Biochemist: The target is a type II secretion system protein E domain-containing protein from Burkholderiales, possibly just one domain of it. The binder, a 79-residue minibinder, covers an exposed strand of the target, the oily helix faces beside it, and a neighbouring loop that carries a lysine. Two binder strands pair with that target strand, and a binder helix near the C-terminus rests against the target's helices.
Target sequence: MNMQRVLHLMAEKGASDLYLSANAPVMLKINGQLLPVTDHVLAPQDPRAMLAEILTPLQLEELDQEGELNMGFGIQKVGSFRLSAFKQRASVAAVIRCIPVRIPSIDTLHLPTVLSNLALEKRGLILMVGATGTGKSTTMASMLEWRNQHLSGHILTIEEPIEFLFSNKRSIVNQREVGRDTQSLHIALKSPAPPSPRPTTAAKP
Starting binder sequence: GELYLENVDVSSNEEEVLRKVIRLAKRYAREYGKDRSKPERPYIIVDNDFPEPIERLYEENKDVIKYVSFDFKEFLRRR

In silico complex, binder last:
């Protein structure tokens, strides 16, 4: 079984997860349901052999020695994936999760003038304060998109995760995704970003 | 000059978060106050469904911050 073809099929069918396990066929999770790709049941050595098609020898050695391997990878024109591989009952098993590639864009519809004016400030600090899940990041994204449309400059975001994609318009927008949150206030004082549990966005005219 | 936007999550420990927000605003004012040609009072954009104490703390610090009440939930709903 070709891993590249299975990953293509995973992306094509909109599966969230792919499972490799001894004594089961290759399984896809689609809309919460586990479905076999074929009727072929994997032998205990087959999951490792299939992973060898996408892993380096060093990564395989890590899996063999440490009993687990976690990594991200991409297939050009197919998508981005997260692999969790581990040994269980003396054989390799794996879960491959498809990372959604359709991150929506943001618009400025109904952005109030007070915020659109603030988005065009030359310099300063804007703190968006509120409970988690209230729409702060969406509001901030709309403000940044307004700036992107109306000022030339460089917009740099640090996000966890990136929720909206920007296209370069009058500004160049670079979006960085944090692998981990900003650690502590003391560590943040040496960063170019303001101190925060989460990264902030800097925009420069 | 650079414009910084930052999310601040508020939880049930609102007084501690408010104090952090005020400390951040004051630190910013000290670091950027050296450039008197560009007065730098940070804007605090606050969800209008906020506990009463946050508004009082901001009013007490209005000489170093600018306060804007905003309905984030209504903005999301209208999109």
């Amino acid at each position: 079984m070709n891993m590249q073809r299975v990953l293509h099929l995973m992306a094509e069918k909109g599966a969230s997860d792919l499972y490799l396990s001894a004594n089961a066929p290759v399984m896809l999770k689609i809309n919460g349901q586990l479905l076999p790709v074929t009727d072929h049941v994997l032998a205990p050595q087959d999951p490792r052999a299939m992973l060898a098609e996408i892993l380096t020898p060093l990564q395989l050695e890590e899996l063999d020695q440490e009993g687990e391997l976690n990594m991200g990878f991409g297939i050009q024109k197919v998508g981005s994936f997260r692999l969790s591989a581990f040994k269980q009952r003396a054989s390799v098993a794996a879960v491959i999760r498809c990372i959604p590639v359709r991150i929506p864009s943001i618009d400025t519809l109904h952005l109030p003038t007070v915020l659109s004016n603030l988005a065009l400030e030359k310099r300063g600090l804007i703190l968006m304060v509120g409970a988690t899940g209230t729409g702060k990041s969406t509001t901030m994204a709309s403000m940044l998109e307004w700036r992107n449309q109306h000022l030339s400059g460089h917009i740099l975001t640090i996000e966890e995760p990136i929720e909206f994609l920007f296209s370069n318009k009058r500004s160049i927008v670079n979006q960085r995704e944090v692998g981990r949150d900003t650690q502590s206030l003391h560590i943040a004082l040496k960063s170019p970003a303001p101190p925060s549990p989460r990264p902030t966005t800097a925009a420069k005219p | 000059g650079e414009l910084y936007l930052e999310n601040v999550d508020v939880s049930s420990n609102e007084e501690e978060v408010l104090r952090k927000v005020i400390r951040l605003a004051k630190r910013y004012a000290r670091e950027y106050g050296k450039d008197r040609s560009k007065p730098e009072r940070p804007y605090i954009i606050v969800d209008n469904d906020f506990p009463e104490p946050i508004e009082r703390l901001y009013e007490e610090n209005k000489d170093v911050i600018k306060y804007v009440s905003f309905d984030f939930k209504e903005f999301l709903r209208r999109r």
How firmly can any of this be taken?

Structural biologist: All the structures and binding effects here are computed, not measured, and they may be wrong. The starting binder is the first parent sequence, and each candidate is compared with the best one so far.

Biochemist: The first candidate carries two mutations, Leu3 to Tyr and Val8 to Ile, both on the binder's first strand. What happens?

Structural biologist: It is predicted to bind far more weakly, so the parent sequence stays. In the parent, Leu3 touches the target's Glu121, Arg123, Gly124 and Ile126, while Val8 lies against Leu127 and Val129. The model can't place the new candidate dependably, so there are no contacts to explain the loss. Both side chains grow, and poor fit is one possible reason.

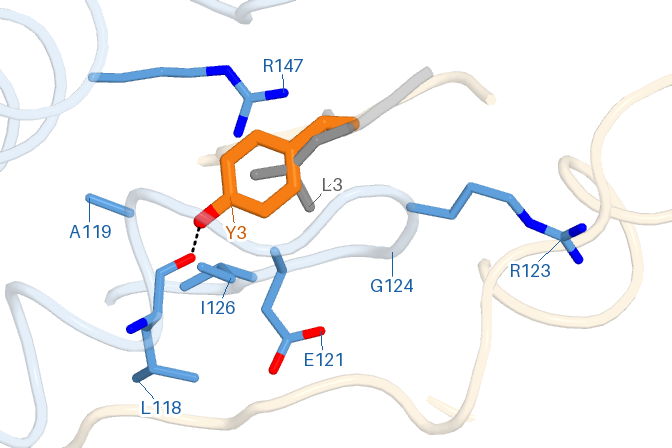
Close-up of Leu3 to Tyr, with the old side chain in gray, the new one in orange, and the target's Leu118, Ala119, Glu121, Arg123, Gly124, Ile126 and Arg147 in blue. Here and below, any dashes link polar atoms that lie close in one sampled model; the text counts only contacts that most of the models share.

Biochemist: Now Leu3 to Gln, together with Phe70 to Tyr on the binder's third strand. Phe70 sits on the target's Pro112, Leu115 and Thr139.

Structural biologist: This candidate comes out far behind in the prediction and is dropped. Again the model settles on no reliable arrangement. Both mutations add polarity where the parent has purely oily side chains, which may be costly, but the pair can't be separated.

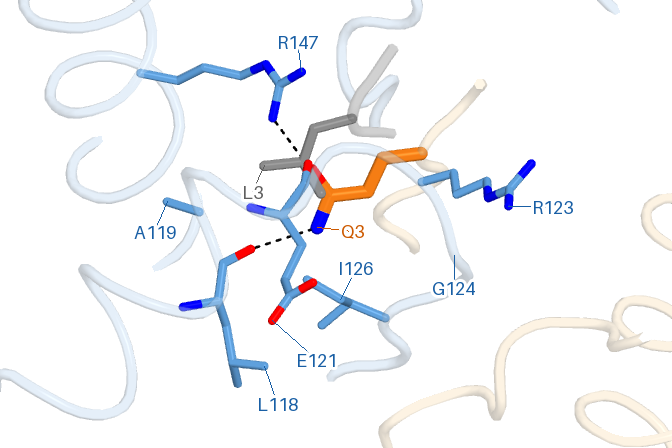
Close-up of Leu3 to Gln, with the target's Leu118, Ala119, Glu121, Arg123, Gly124, Ile126 and Arg147.

Biochemist: Next, Glu2 to Thr and Glu6 to Ala, also on the first strand. Glu2 lies near the target's Lys204, and Glu6 near Leu127 and Thr200.

Structural biologist: The pair is predicted to bind more tightly, and it becomes the parent sequence. Thr2 gains a hydrogen bond to the target's His154, and Ala6 now touches Leu185. Both keep their backbone hydrogen bonds to the target strand, and Leu3's backbone gains bonds with His154 and Leu156. Losing two negative charges may suit this mostly oily surface, though the prediction doesn't say which mutation matters more.

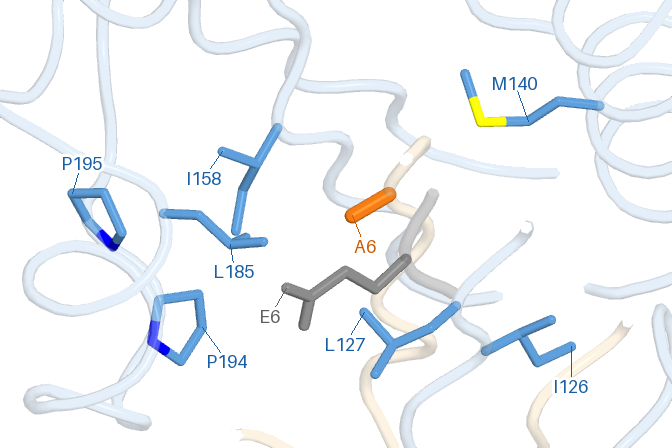
Close-up of Glu6 to Ala, with the target's Ile126, Leu127, Met140, Ile158, Leu185, Pro194 and Pro195.

Biochemist: From that parent, Asp9 to Ser and Ile45 to Tyr. Asp9 forms a salt bridge with the target's Lys136, and Ile45, on the binder's second strand, is buried among Leu115, Leu118, Ile126, Met128 and Met143.

Structural biologist: Together they are predicted to weaken binding greatly, so neither is kept. Ser9 still hydrogen-bonds to Lys136 but has no charge to pair with it. Tyr45 is left with only glancing contact with Leu127 and Val129. A larger, more polar side chain probably fits that oily pocket badly, though the share due to each mutation is unknown.

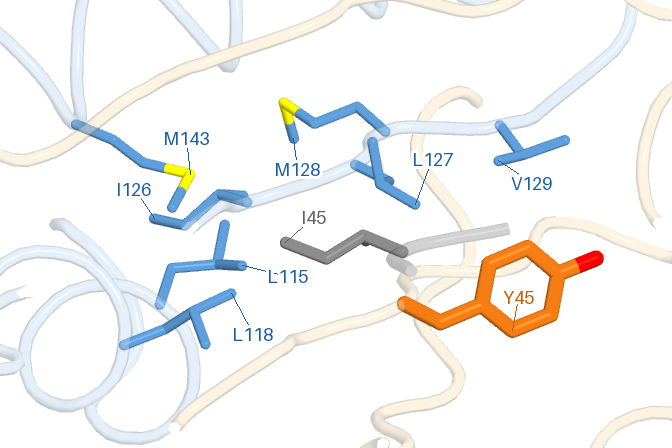
Close-up of Ile45 to Tyr, with the target's Leu115, Leu118, Ile126, Leu127, Met128, Val129 and Met143.

Biochemist: What about Leu3 to Asn with Arg79 to Gln? In this parent, Leu3 touches the target's Ala119, Gly124, Ile126 and Arg147, and Arg79 rests on Thr138.

Structural biologist: The candidate is expected to bind far more weakly, and the parent sequence stands. Gln79 keeps its contact with Thr138. Asn3 turns to hydrogen bonds with the backbone of Glu121, Arg123 and Gly124, but the oily contacts go, as do the backbone bonds to His154 and Leu156. The new polar bonds apparently don't repay that loss.

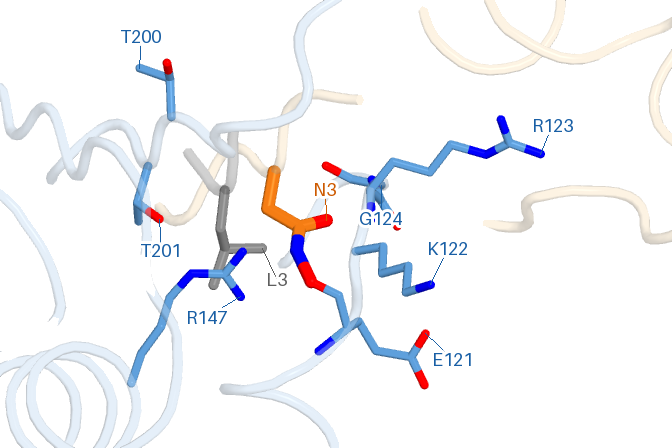
Close-up of Leu3 to Asn, with the target's Glu121, Lys122, Arg123, Gly124, Arg147, Thr200 and Thr201.

Biochemist: Leu24 to Phe, on the binder's first helix, comes with Phe50 to Thr in a loop. Leu24 touches the target's Leu185 and His186; Phe50 touches Gly130.

Structural biologist: That pair falls behind in the prediction, and the parent is unchanged. Phe24 reaches a new set of residues, including Leu125, Leu189 and Pro194, but Thr50 has no steady contact. Nearby, Arg27 loses its hydrogen bond to His186. Bulk at position 24 may disturb its neighbours, but the loss of Phe50 could matter just as much.

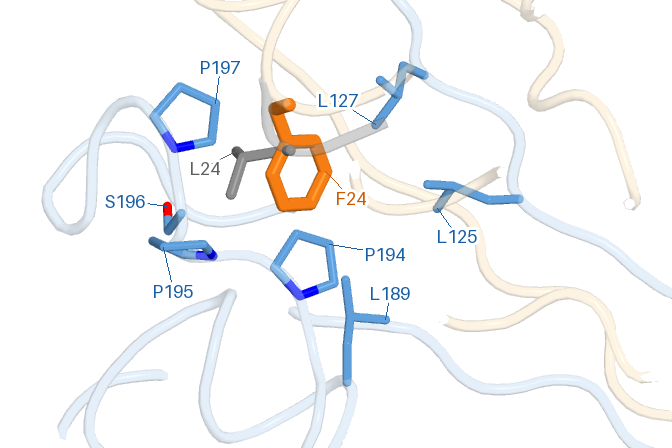
Close-up of Leu24 to Phe, with the target's Leu125, Leu127, Leu189, Pro194, Pro195, Ser196 and Pro197.

Biochemist: Leu3 to Gly and Leu24 to Lys are tried together.

Structural biologist: Binding is predicted to be much weaker, so both are discarded. Gly3 has no side chain and only skims the target's Lys122, Arg123 and Gly124. Lys24 finds no lasting partner. Thr2 also loses its contact with His154. Removing oily bulk from both places probably hurts, in proportions that can't be told.

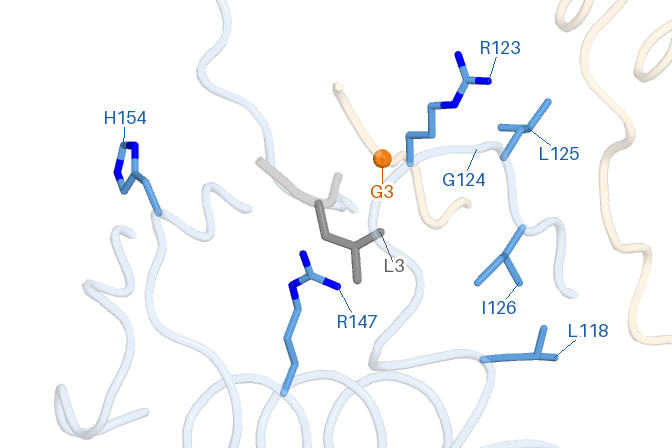
Close-up of Leu3 to Gly, with the target's Leu118, Arg123, Gly124, Leu125, Ile126, Arg147 and His154.

Biochemist: Thr2 to Ile and Tyr4 to Phe remove two hydroxyl groups from the first strand. In the parent, Tyr4 touches the target's Leu125, Leu156, Leu189 and Pro192.

Structural biologist: The candidate comes out far behind in the prediction, and the parent sequence remains. Ile2 can't make Thr2's side-chain hydrogen bond to His154, and Phe4 can't make Tyr4's to the backbone of Pro192. The strand's backbone bonds to Gly124 and Ile126 survive, but those from Leu3 to His154 and Leu156 vanish. The lost hydroxyls are a plausible cause, but only as a pair.

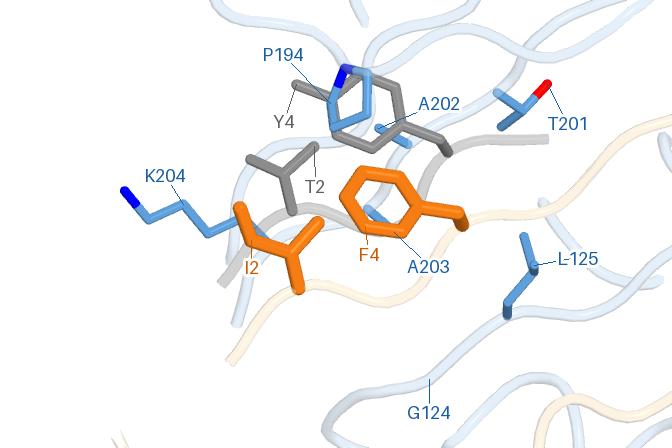
Close-up of Thr2 to Ile and Tyr4 to Phe, with the target's Gly124, Leu125, Pro194, Thr201, Ala202, Ala203 and Lys204.

Biochemist: A single mutation now, Leu5 to Met. Leu5 lies against the target's Ile126, Met140, Leu144 and Thr157.

Structural biologist: It is predicted to strengthen binding, and this candidate becomes the parent sequence. Met5 gives up Ile126 and Thr157, gains Met143, and keeps Met140 and Leu144. Its backbone bonds to Leu156 and Ile158 hold. The longer, flexible side chain may suit this oily patch better.

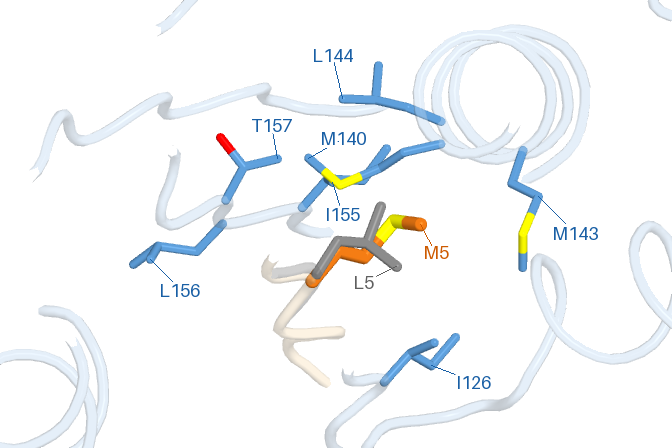
Close-up of Leu5 to Met, with the target's Ile126, Met140, Met143, Leu144, Ile155, Leu156 and Thr157.

Biochemist: Tyr43 to Phe takes a hydroxyl off the second strand, where Tyr43 touches the target's Leu118.

Structural biologist: Predicted binding is about the same, so the parent is kept. Phe43 still touches Leu118 and keeps the backbone bonds to Leu125 and Leu127. The hydroxyl seems to add little here.

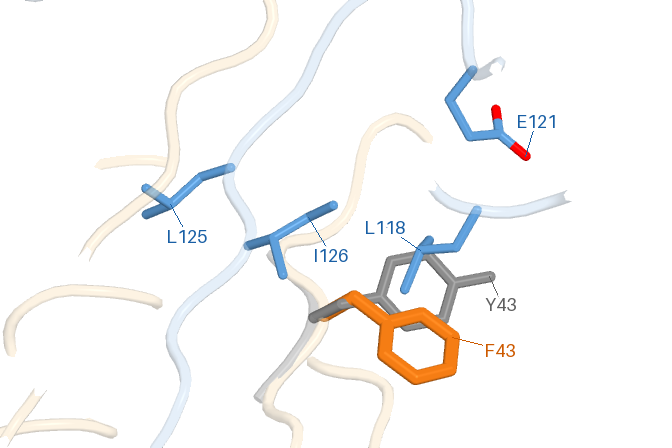
Close-up of Tyr43 to Phe, with the target's Leu118, Glu121, Leu125 and Ile126.

Biochemist: Tyr28 to Phe on the first helix is paired with Lys73 to Ala on the third. They touch the target's Leu125 and Thr134, respectively.

Structural biologist: The prediction hardly moves, and the parent sequence stays. Phe28 keeps Leu125 and adds Gly124 and Pro192. Ala73 loses its side-chain contact but retains the backbone bond to Thr134. Neither polar group looks essential, unless two opposing effects cancel.

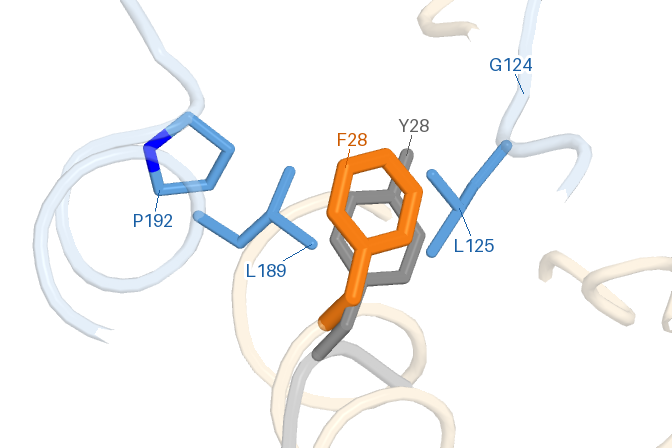
Close-up of Tyr28 to Phe, with the target's Gly124, Leu125, Leu189 and Pro192.

Biochemist: Tyr4 to Lys and Ala6 to Asn put polar groups on the first strand. Ala6 touches the target's Ile158 and Leu185.

Structural biologist: They are predicted to weaken binding severely and are not carried forward. Neither new residue keeps a steady contact, and even their backbone bonds to the target strand are gone. A charge and a polar amide probably sit poorly against so many oily residues, but the two effects are entangled.

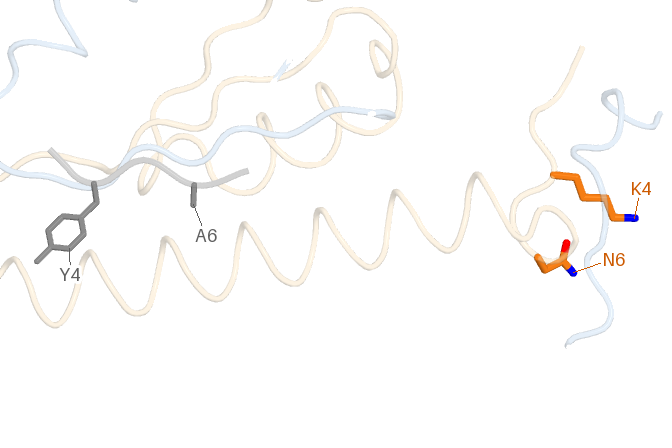
Close-up of Tyr4 to Lys and Ala6 to Asn, with the old binder laid onto the new pose and no target residue close enough to be drawn.

Biochemist: Gly33 to Thr lies on the first helix, away from the target.

Structural biologist: It comes out level in the prediction, and the parent is retained. Neither Gly33 nor Thr33 touches the target, which fits the lack of change.

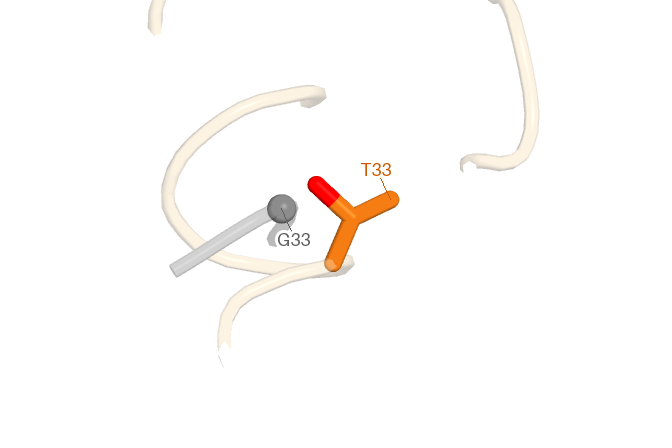
Close-up of Gly33 to Thr, with no target residue close enough to be drawn.

Biochemist: Position 5 returns, now as Met5 to Phe.

Structural biologist: This one is predicted to bind more weakly, so Met5 stays. Yet Phe5 keeps Met140, Met143 and Leu144, adds Ile126 and Ile155, and holds both backbone bonds. The contacts don't explain the loss; a rigid ring may simply fit less well.

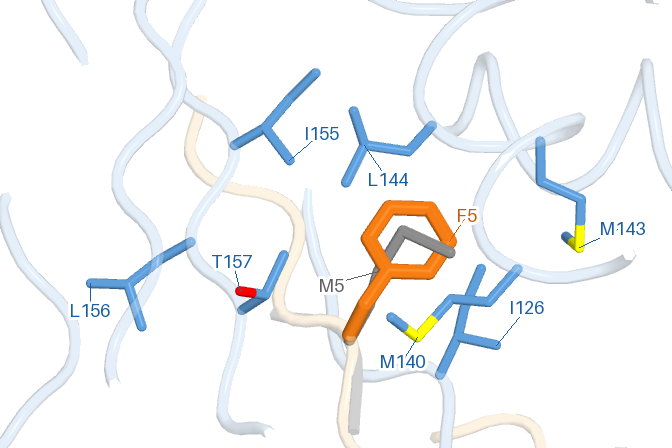
Close-up of Met5 to Phe, with the target's Ile126, Met140, Met143, Leu144, Ile155, Leu156 and Thr157.

Biochemist: Phe75 to Met, on the third helix, replaces a ring that touches the target's Leu111, Pro112, Thr139 and Ser142.

Structural biologist: It is expected to hurt binding badly, and the parent sequence holds. Met75 keeps Leu111 and Thr139 but loses Pro112 and Ser142. The broad aromatic ring probably covers this patch better.

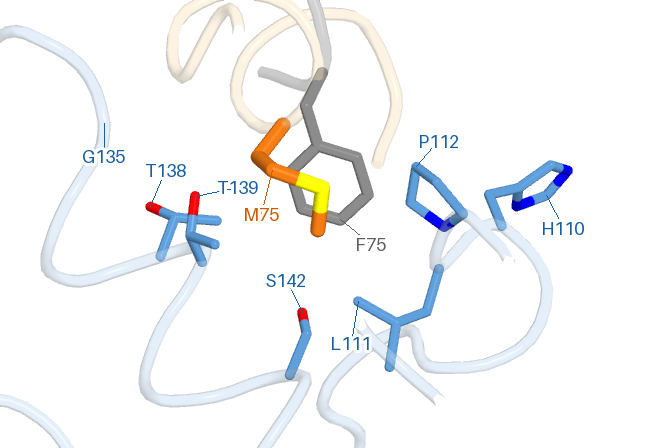
Close-up of Phe75 to Met, with the target's His110, Leu111, Pro112, Gly135, Thr138, Thr139 and Ser142.

Biochemist: Does the same exchange, Phe70 to Met, behave alike?

Structural biologist: It too falls behind in the prediction, though less steeply, and is set aside. Met70 keeps Pro112 and Leu115 but loses Thr139. Arg79 also loses its contacts with Asp107. Here again, an aromatic ring seems to suit the site.

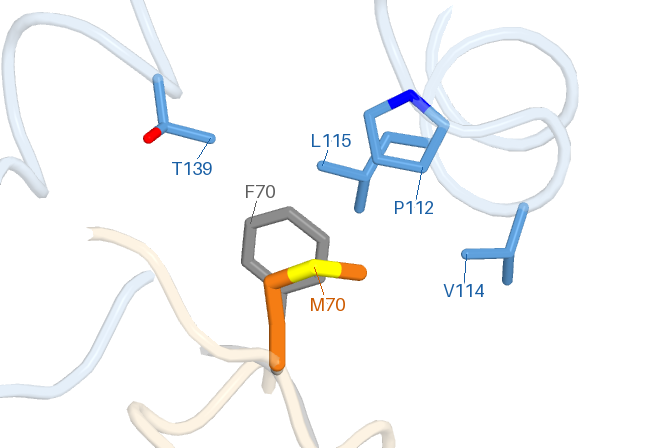
Close-up of Phe70 to Met, with the target's Pro112, Val114, Leu115 and Thr139.

Biochemist: And Val21 to Phe, on the first helix? Val21 touches the target's Leu127 and Val129.

Structural biologist: Binding is predicted to be far weaker, so Val21 stays. Phe21 leaves those two residues for Leu185, His186 and Leu189. Leu24 then loses Leu185, and Arg27 loses His186. The added bulk probably upsets the helix's placement.

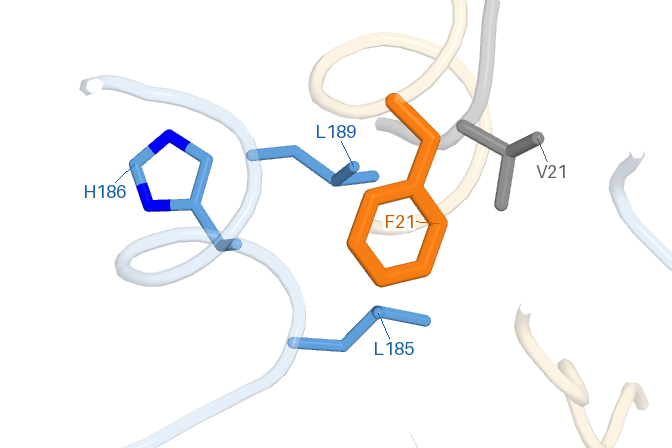
Close-up of Val21 to Phe, with the old binder laid onto the new pose and the target's Leu185, His186 and Leu189 drawn.

Biochemist: Which sequence stands at the end?

Structural biologist: The best is the parent with Glu2 to Thr, Glu6 to Ala and Leu5 to Met, predicted to bind far more tightly than the starting binder.
Best binder sequence: GTLYMANVDVSSNEEEVLRKVIRLAKRYAREYGKDRSKPERPYIIVDNDFPEPIERLYEENKDVIKYVSFDFKEFLRRR

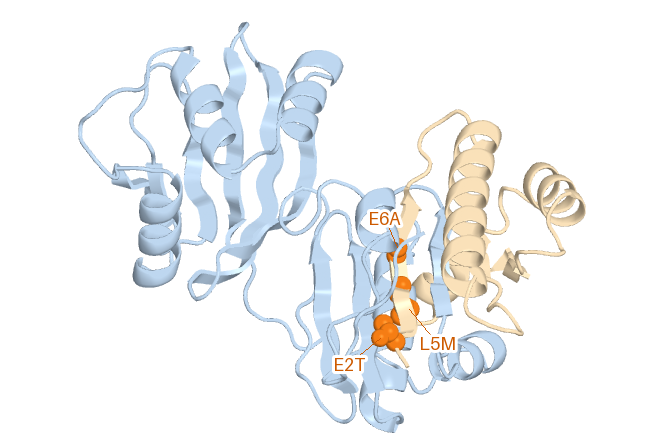
The whole final complex, with the target in pale blue, the binder in pale orange, and the side chains that differ from the start as orange spheres.

Biochemist: So what does this target want from a binder?

Structural biologist: The predictions favor a first strand that pairs with the target strand and shows it mostly oily side chains. Leu3 is best left alone: Tyr, Gln, Asn and Gly all fall far behind, though always alongside another mutation. Position 5 favors flexible Met over both Leu and Phe. Thr2, Tyr4 and Ala6 look valuable, but they were only changed in pairs, so their separate worth is uncertain.

Biochemist: And beyond that strand?

Structural biologist: Keep aromatic rings at 70 and 75, where Met alone is predicted to weaken binding, and compact Val at 21. Oily Ile45 and Leu24, and acidic Asp9 facing the target's Lys136, are sensible to keep, on less certain evidence. The hydroxyl of Tyr43 seems dispensable, and position 33 tolerates change. Avoid polar groups in the oily contacts, and don't assume that a bigger side chain, or more contacts, means tighter predicted binding.